The target is a 3-hydroxyacyl-CoA dehydrogenase NAD binding domain-containing protein.

Target sequence: MKPIETVAIIGAGNMGSGIAQKTAQEQFPVQMVDREQQWVERGQKTIATLLGEAVERRIFSKGPNLEEIQNRITGVVGVENVAHEPIL

Starting minibinder sequence: SDDVIRLKVKREGEVVESYPIYPARDNRRALRRSARRVKRELKRNPDNAILSIALSFLEDKLAQ

Structure prediction before any mutation:
Amino acid sequence: MKPIETVAIIGAGNMGSGIAQKTAQEQFPVQMVDREQQWVERGQKTIATLLGEAVERRIFSKGPNLEEIQNRITGVVGVENVAHEPIL
Amino acid sequence: SDDVIRLKVKREGEVVESYPIYPARDNRRALRRSARRVKRELKRNPDNAILSIALSFLEDKLAQ
């Protein structure tokens, strides 16, 4: 069985960013992809907000690795740039 | 932008799985359809972690 190396999520809207966050929380590396920088940045801000709110509500379940979760999510502009390699 | 989300899974540098997830723009019918499709794919591959994560997200949305 081959380990998952990365998960690319094409779409950084509300659903795409939410799935990206959950996938990164499960410790998978994530590429969150959209056509324009502004959509990728908005998705990243949405994730940062959701993670901050989760920590604020859960004192016992400290968000021990907010930075690690966010670091697993790489914003990518353009589907042609999805991969370890520049273009597949 | 296109609302179809595609989940591509890479193993050992190769794209080995690609799944379409249809959008849920505050439309519960679209959410239910997407969840049903993911459940069907999970029947074929019940140990798929990425599909399980997607289903959990969709079901959380439906519970709101």

All structures and binding effects here are model predictions, so experiments might show something different.

## Trial 1: A loop and helix 2

Introducing Y22Q, A24L and I50M is predicted to lower binding. In the starting design, our first reference, loop residue A24 rests on target M15, Y22 grazes it, and I50 in helix 2 meets target I4, V7 and F28. The variant has no reliable pose, so contacts cannot explain the loss.

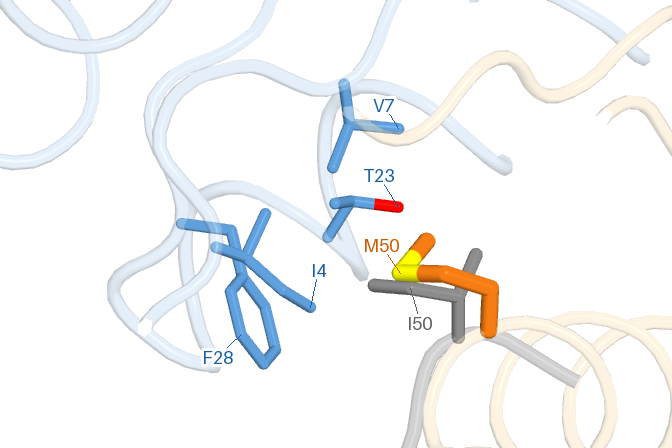
I50M near target I4, V7 and F28, with the old side chain gray, the new one orange and target residues blue. Only one of the repeated predictions is pictured each time, with dashes for its possible hydrogen bonds; the discussion ignores those that don't recur across predictions.

## Trial 2: Along strand 1 and beyond

R6W, L7D, E12A and I50L give a poorer predicted binder than the reference. The pose shifts, and position 6 loses its backbone hydrogen bond to target I10. Position 7 leaves target I9, a greasy neighbor that probably suits aspartate poorly.

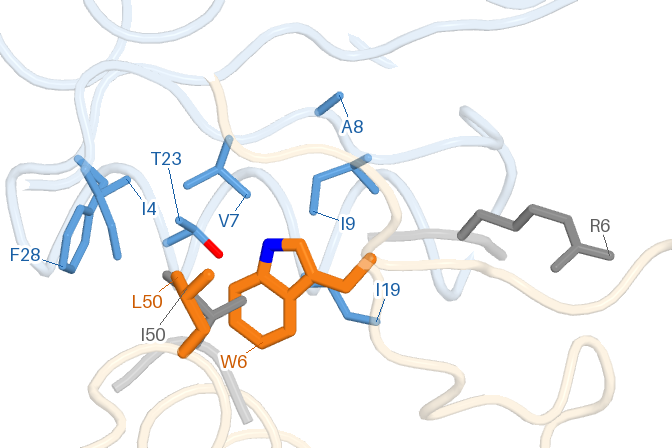
R6W and I50L with target I4, V7, I9 and I19.

## Trial 3: Positions 10, 12, 21 and 57

K10L, E12G, I21L and F57W are a probable wash for predicted binding. L21 in strand 2 settles onto target M15, and W57 in helix 2 adds target K22 to its contacts. Lost packing against target K2 and I4 may offset those gains. The reference stays.

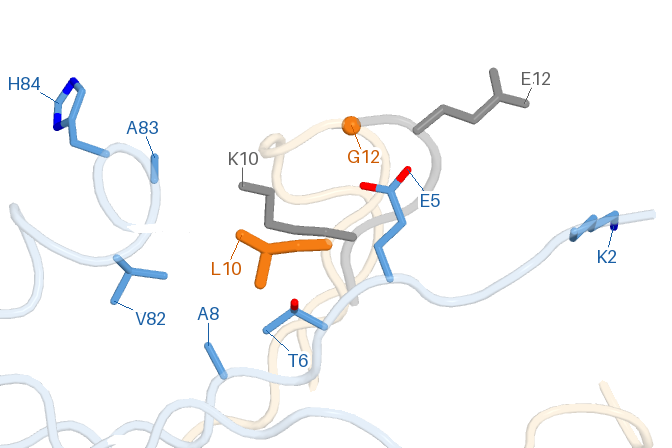
K10L and E12G with target K2, E5 and T6.

## Trial 4: Three hydrophobic positions

Introducing L7I, I21L and F57W is expected to raise binding. L21 and W57 repeat their gains, while I7 keeps target I9 and also reaches I19. Fuller coverage of this hydrophobic patch plausibly helps, though no replacement is tested alone. All three carry forward into the new reference.

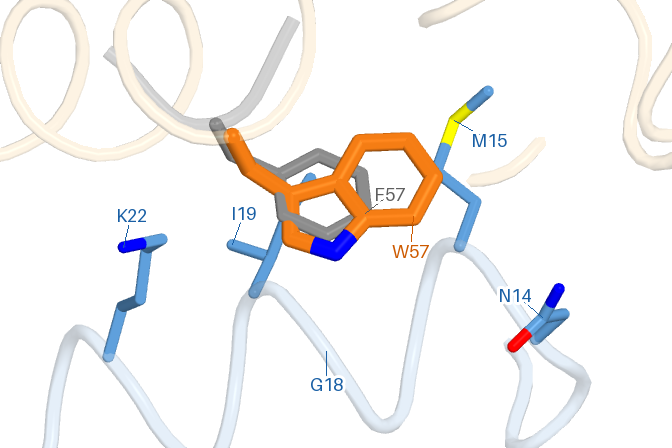
F57W with target M15, G18, I19 and K22.

## Trial 5: Three charges and an isoleucine

With K8N, R11V, D26N and I50M, the design is modelled as a poorer binder than the reference. N8 keeps the backbone bond to target A8, but V11 loses arginine's packing against target M1 and I4 and its hydrogen bond to K2. M50 trades target I4 and F28 for T23. Either loss could matter.

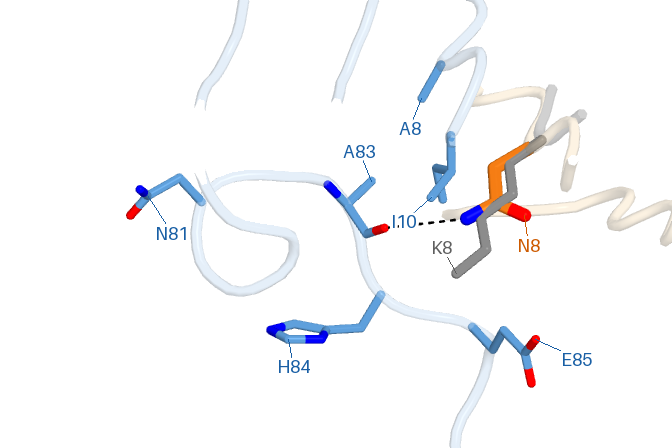
K8N with target A8, I10 and E85.

## Trial 6: Strand 1 and its turn

R6I, I7V and G13E bring a probable impairment in computed binding. The strand loses its backbone bond to target I10 and its packing against I9 and I19. The binder's new E13 touches target H84 but sits near target E5, where like charges may repel.

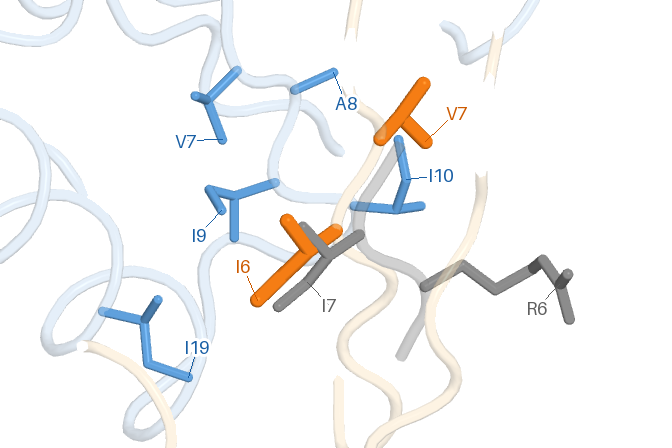
R6I and I7V near target I9, I10 and I19, with the old binder laid onto the new pose.

## Trial 7: Positions 7, 53 and 60

Introducing I7R, I53L and D60Q is predicted to lower binding sharply, and no dependable pose emerges. In the reference, I7 lies against target I9 and I19, I53 contacts target K22, T23, E26 and F28, and D60 forms a salt bridge with K22. Charging a hydrophobic site and neutralizing a salt bridge are both plausible costs.

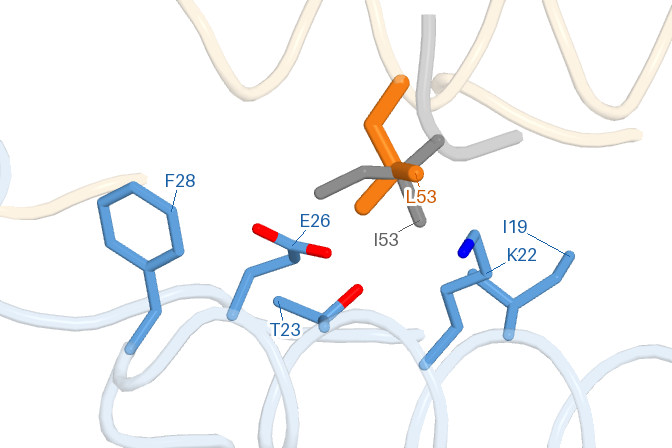
I53L with target K22, T23, E26 and F28.

## Trial 8: Resizing nonpolar side chains

L21A, A49L and I53V make a far poorer predicted binder than the reference. Shortening L21 and I53 may thin the packing against the target helix bearing M15 and K22, while position 49 grows beside target F28. Without a trustworthy pose, the cause remains uncertain.

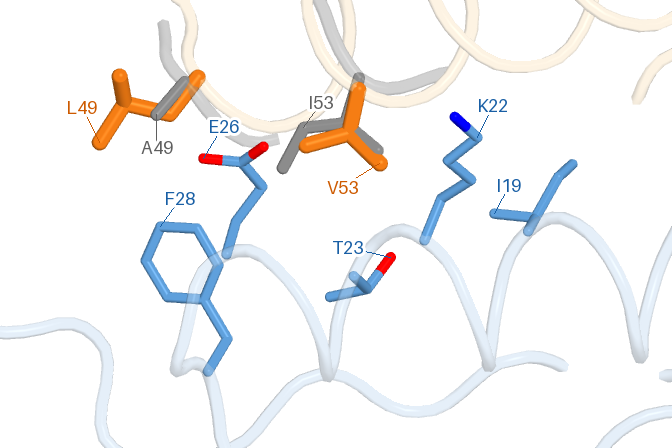
I53V and A49L with target K22, T23 and F28.

## Trial 9: Around the turn and along helix 2

R11T, G13H, I53V and W57L spell a probable large impairment in modelled binding. The variant cannot be placed reliably. R11 and G13 previously hydrogen-bond near the target's N-terminus, and I53 and W57 cover its helix, so two regions may suffer together.

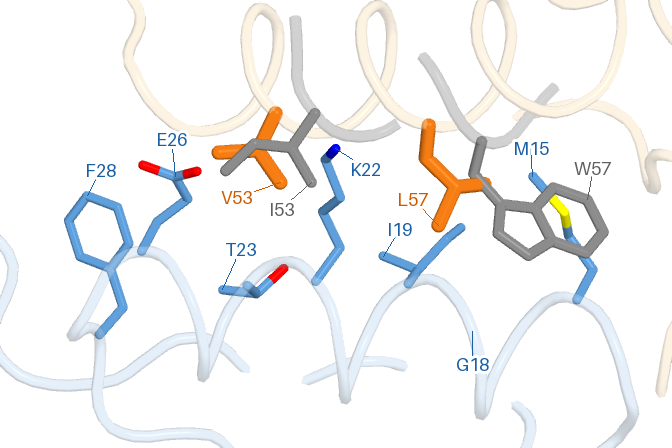
W57L and I53V with target M15, I19, K22 and F28.

## Trial 10: Positions 8, 12, 49 and 50

Introducing K8V, E12G, A49L and I50A is predicted to raise binding. V8 keeps the backbone bond to target A8 and adds packing there, and valine generally suits strands. L49 stays on target F28, while A50 loses steady contact and G12 gives up target K2 and E5.

The pose shifts, and binder K10 loses its backbone bond to target E5 but reaches Q31 and V82. Moving bulk from position 50 to 49 may permit this reseating. All four replacements enter the reference.

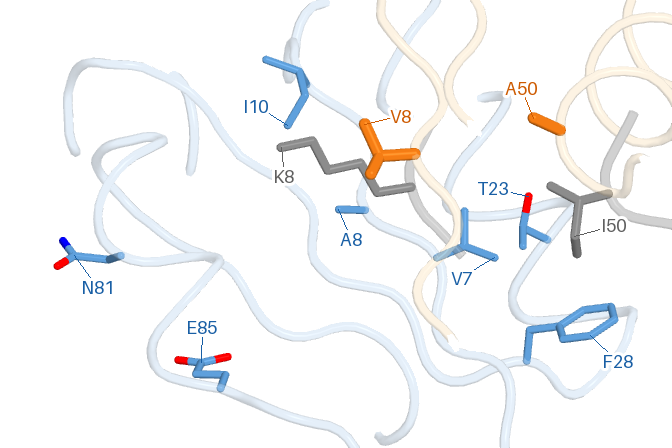
K8V and I50A with target V7, A8, I10 and F28.

## Trial 11: Two arginines and a tyrosine

V8R, E14R and W57Y yield a poorer computed binder than the reference. R8 keeps its backbone bond but packs against target I10 instead of A8, and binder R11 loses a salt bridge to target E5. Y57 still covers target M15 and I19, and other contacts return, so the explanation is incomplete.

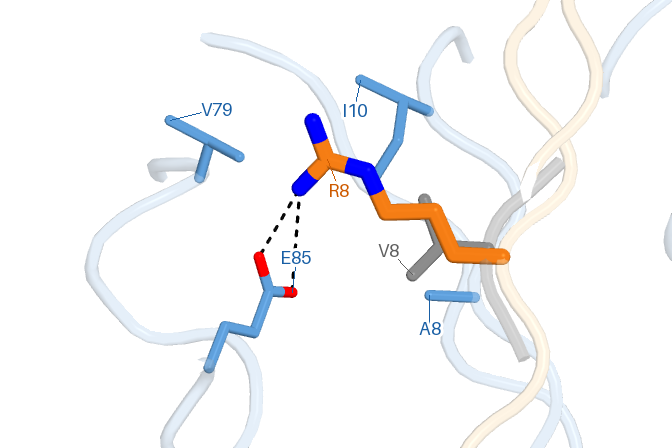
V8R with target A8, I10 and E85.

## Trial 12: Position 10 and helix 2

For K10I, I53V, W57R and D60E, the prediction is a severe impairment, with no credible pose. Isoleucine cannot make K10's side-chain hydrogen bonds, and arginine puts a charge where W57 covers target M15 and I19. The contacts of I53 with target V7 and D60 with target K22 may suffer too.

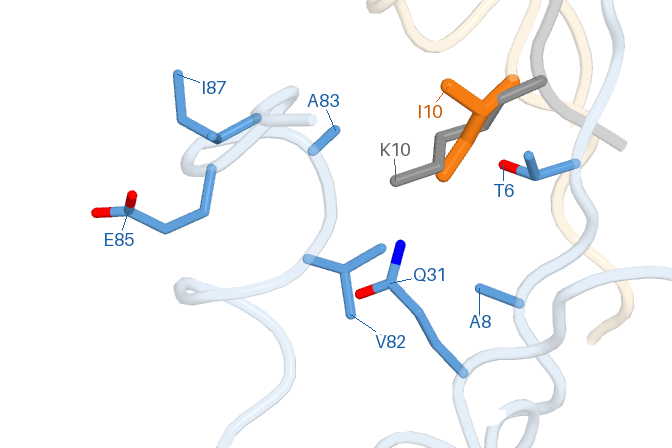
K10I with target T6, Q31 and V82.

## Trial 13: Positions 8, 21 and 57

Introducing V8G, L21M and W57S is expected to lower binding. G8 retains the backbone bond to target A8 but has no side chain to pack, and S57 loses target M15. M21 touches both target M15 and I19, apparently without making up the difference.

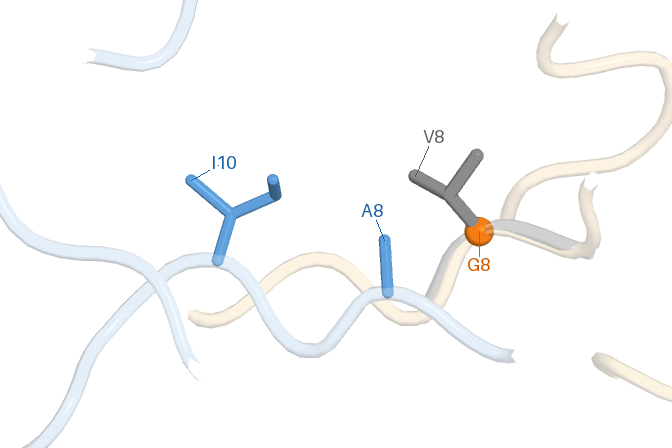
V8G with target A8 and I10.

## Trial 14: Three charged positions

D2P, K10L and K39R leave predicted binding on par with the reference, which stays. Positions 2 and 39 make no steady target contact. L10 keeps the backbone bond to target T6 and touches H84, but loses lysine's hydrogen bonds to target Q31 and V82, suggesting that these are dispensable.

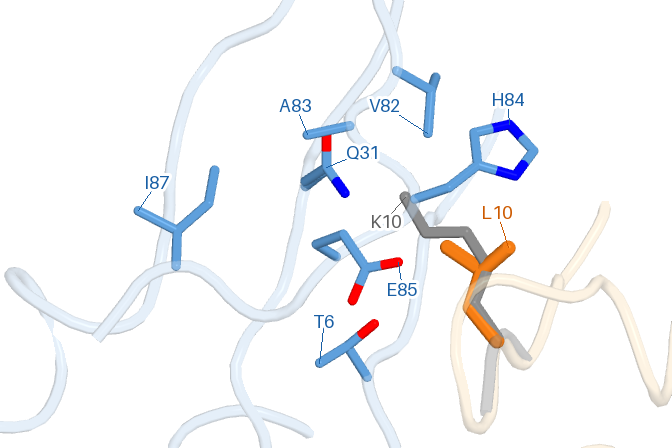
K10L with target T6, Q31, V82 and H84.

## Trial 15: Positions 5, 6 and 49

I5W, R6I and L49N amount to a probable large impairment in computed binding. The strand slips by one residue: positions 5 and 7 take over the backbone bonds to target I10 and A8 from positions 6 and 8. This slip may be costly, as may putting polar N49 against target F28.

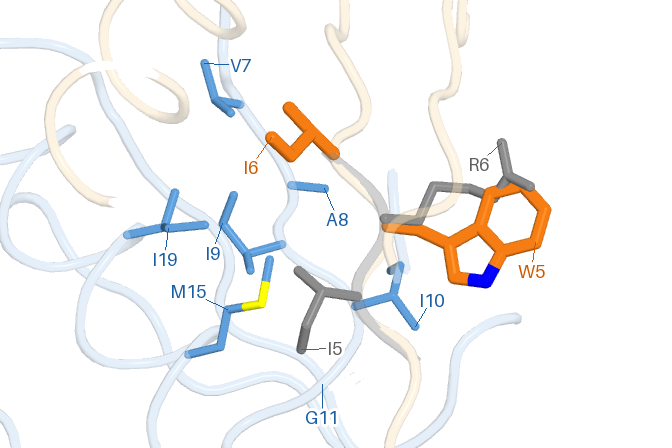
I5W and R6I with target A8, I9, I10 and M15.

## Trial 16: Positions 10, 57 and 60

Introducing K10L, W57I and D60E is predicted to lower binding. I57 keeps target I19 but loses M15, and E60 loses the salt bridge to target K22 despite keeping its charge. Since K10L is tolerated in trial 14, the helix replacements are the likelier causes.

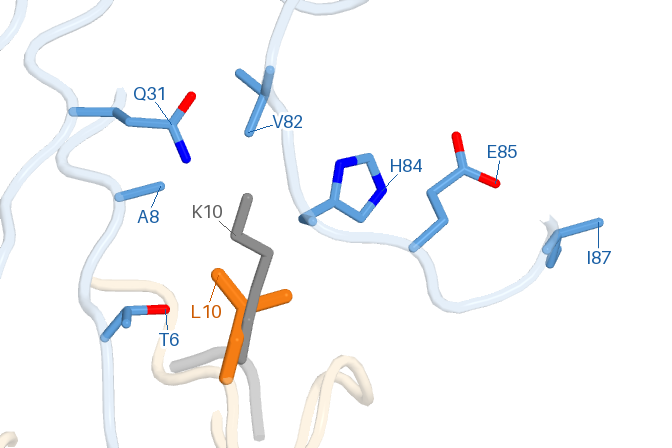
K10L with target T6, V82 and H84.

## Trial 17: Three aromatic rings

With V9H, L49Y and S56Y, we get a far poorer predicted binder than the reference. Beforehand, V9 skims target T6 and V7, L49 rests on target F28, and S56 hydrogen-bonds to target K22. The rings might crowd these sites, but there is no reliable pose to check.

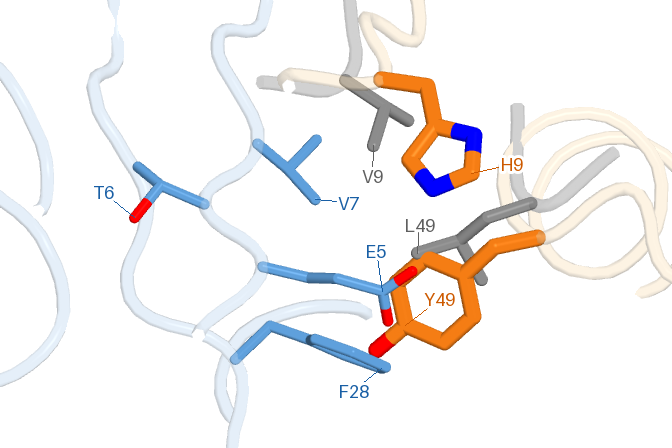
L49Y and V9H near target T6, V7 and F28, with the variant laid onto the earlier design's pose.

## Trial 18: Both ends of strand 1

V4I, I5V and K10F offer a probable improvement in predicted binding. Position 4 still only brushes target I10, and V5 keeps target M15 and G16 while losing G11. F10 preserves the backbone bond to target T6 and lies against both V82 and H84. Its ring may cover that patch better than lysine or leucine, though it is not tested alone. All three replacements are kept.

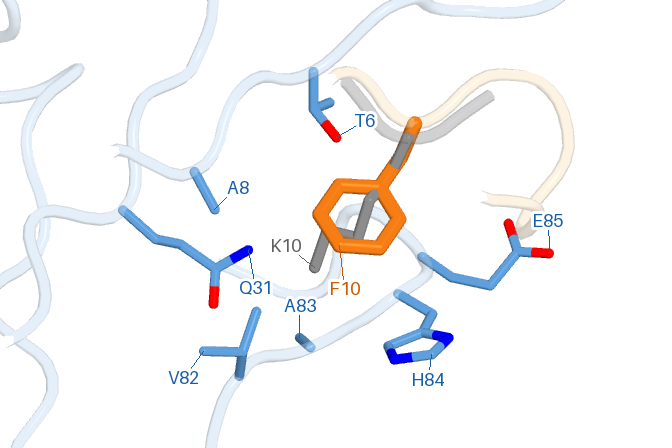
K10F with target T6, V82 and H84.

## What this target wants

The trial 18 design is the overall best, with a confidently modelled interface and far better predicted binding than the start. It combines the replacements from trials 4, 10 and 18.

Final sequence: SDDIVRIVVFRGGEVVESYPLYPARDNRRALRRSARRVKRELKRNPDNLALSIALSWLEDKLAQ

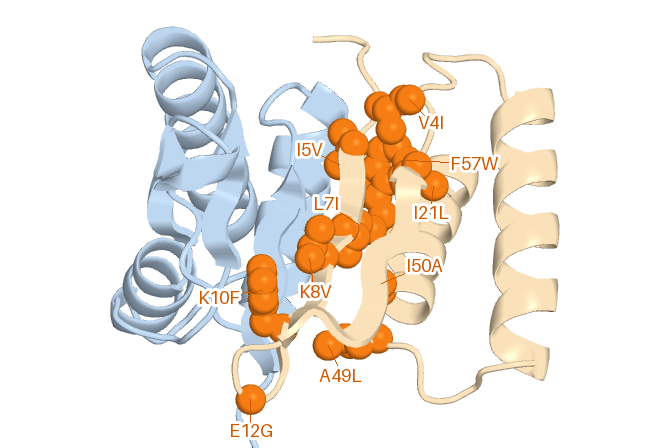
The final complex, with the target pale blue, the binder pale orange and side chains that differ from the start as orange spheres.

The predictions favor a binder strand whose positions 6, 8 and 10 pair through the backbone with target I10, A8 and T6. Along it, they favor valine at 8, an aromatic ring at 10 against target V82 and H84, and arginine at 11 beside target E5.

They also favor hydrophobic cover for target M15 and I19, supplied by binder V5, I7, L21 and a large W57. On helix 2, nonpolar L49 and I53 meet target F28 and V7, position 50 can be small, and S56 and D60 give target K22 polar partners.

Because replacements come in groups, individual warnings are inferences. Still, the predictions disfavor designs that slip the strand, charge position 7, replace I53, shrink W57, lose D60's salt bridge or add rings at 9, 49 and 56 together.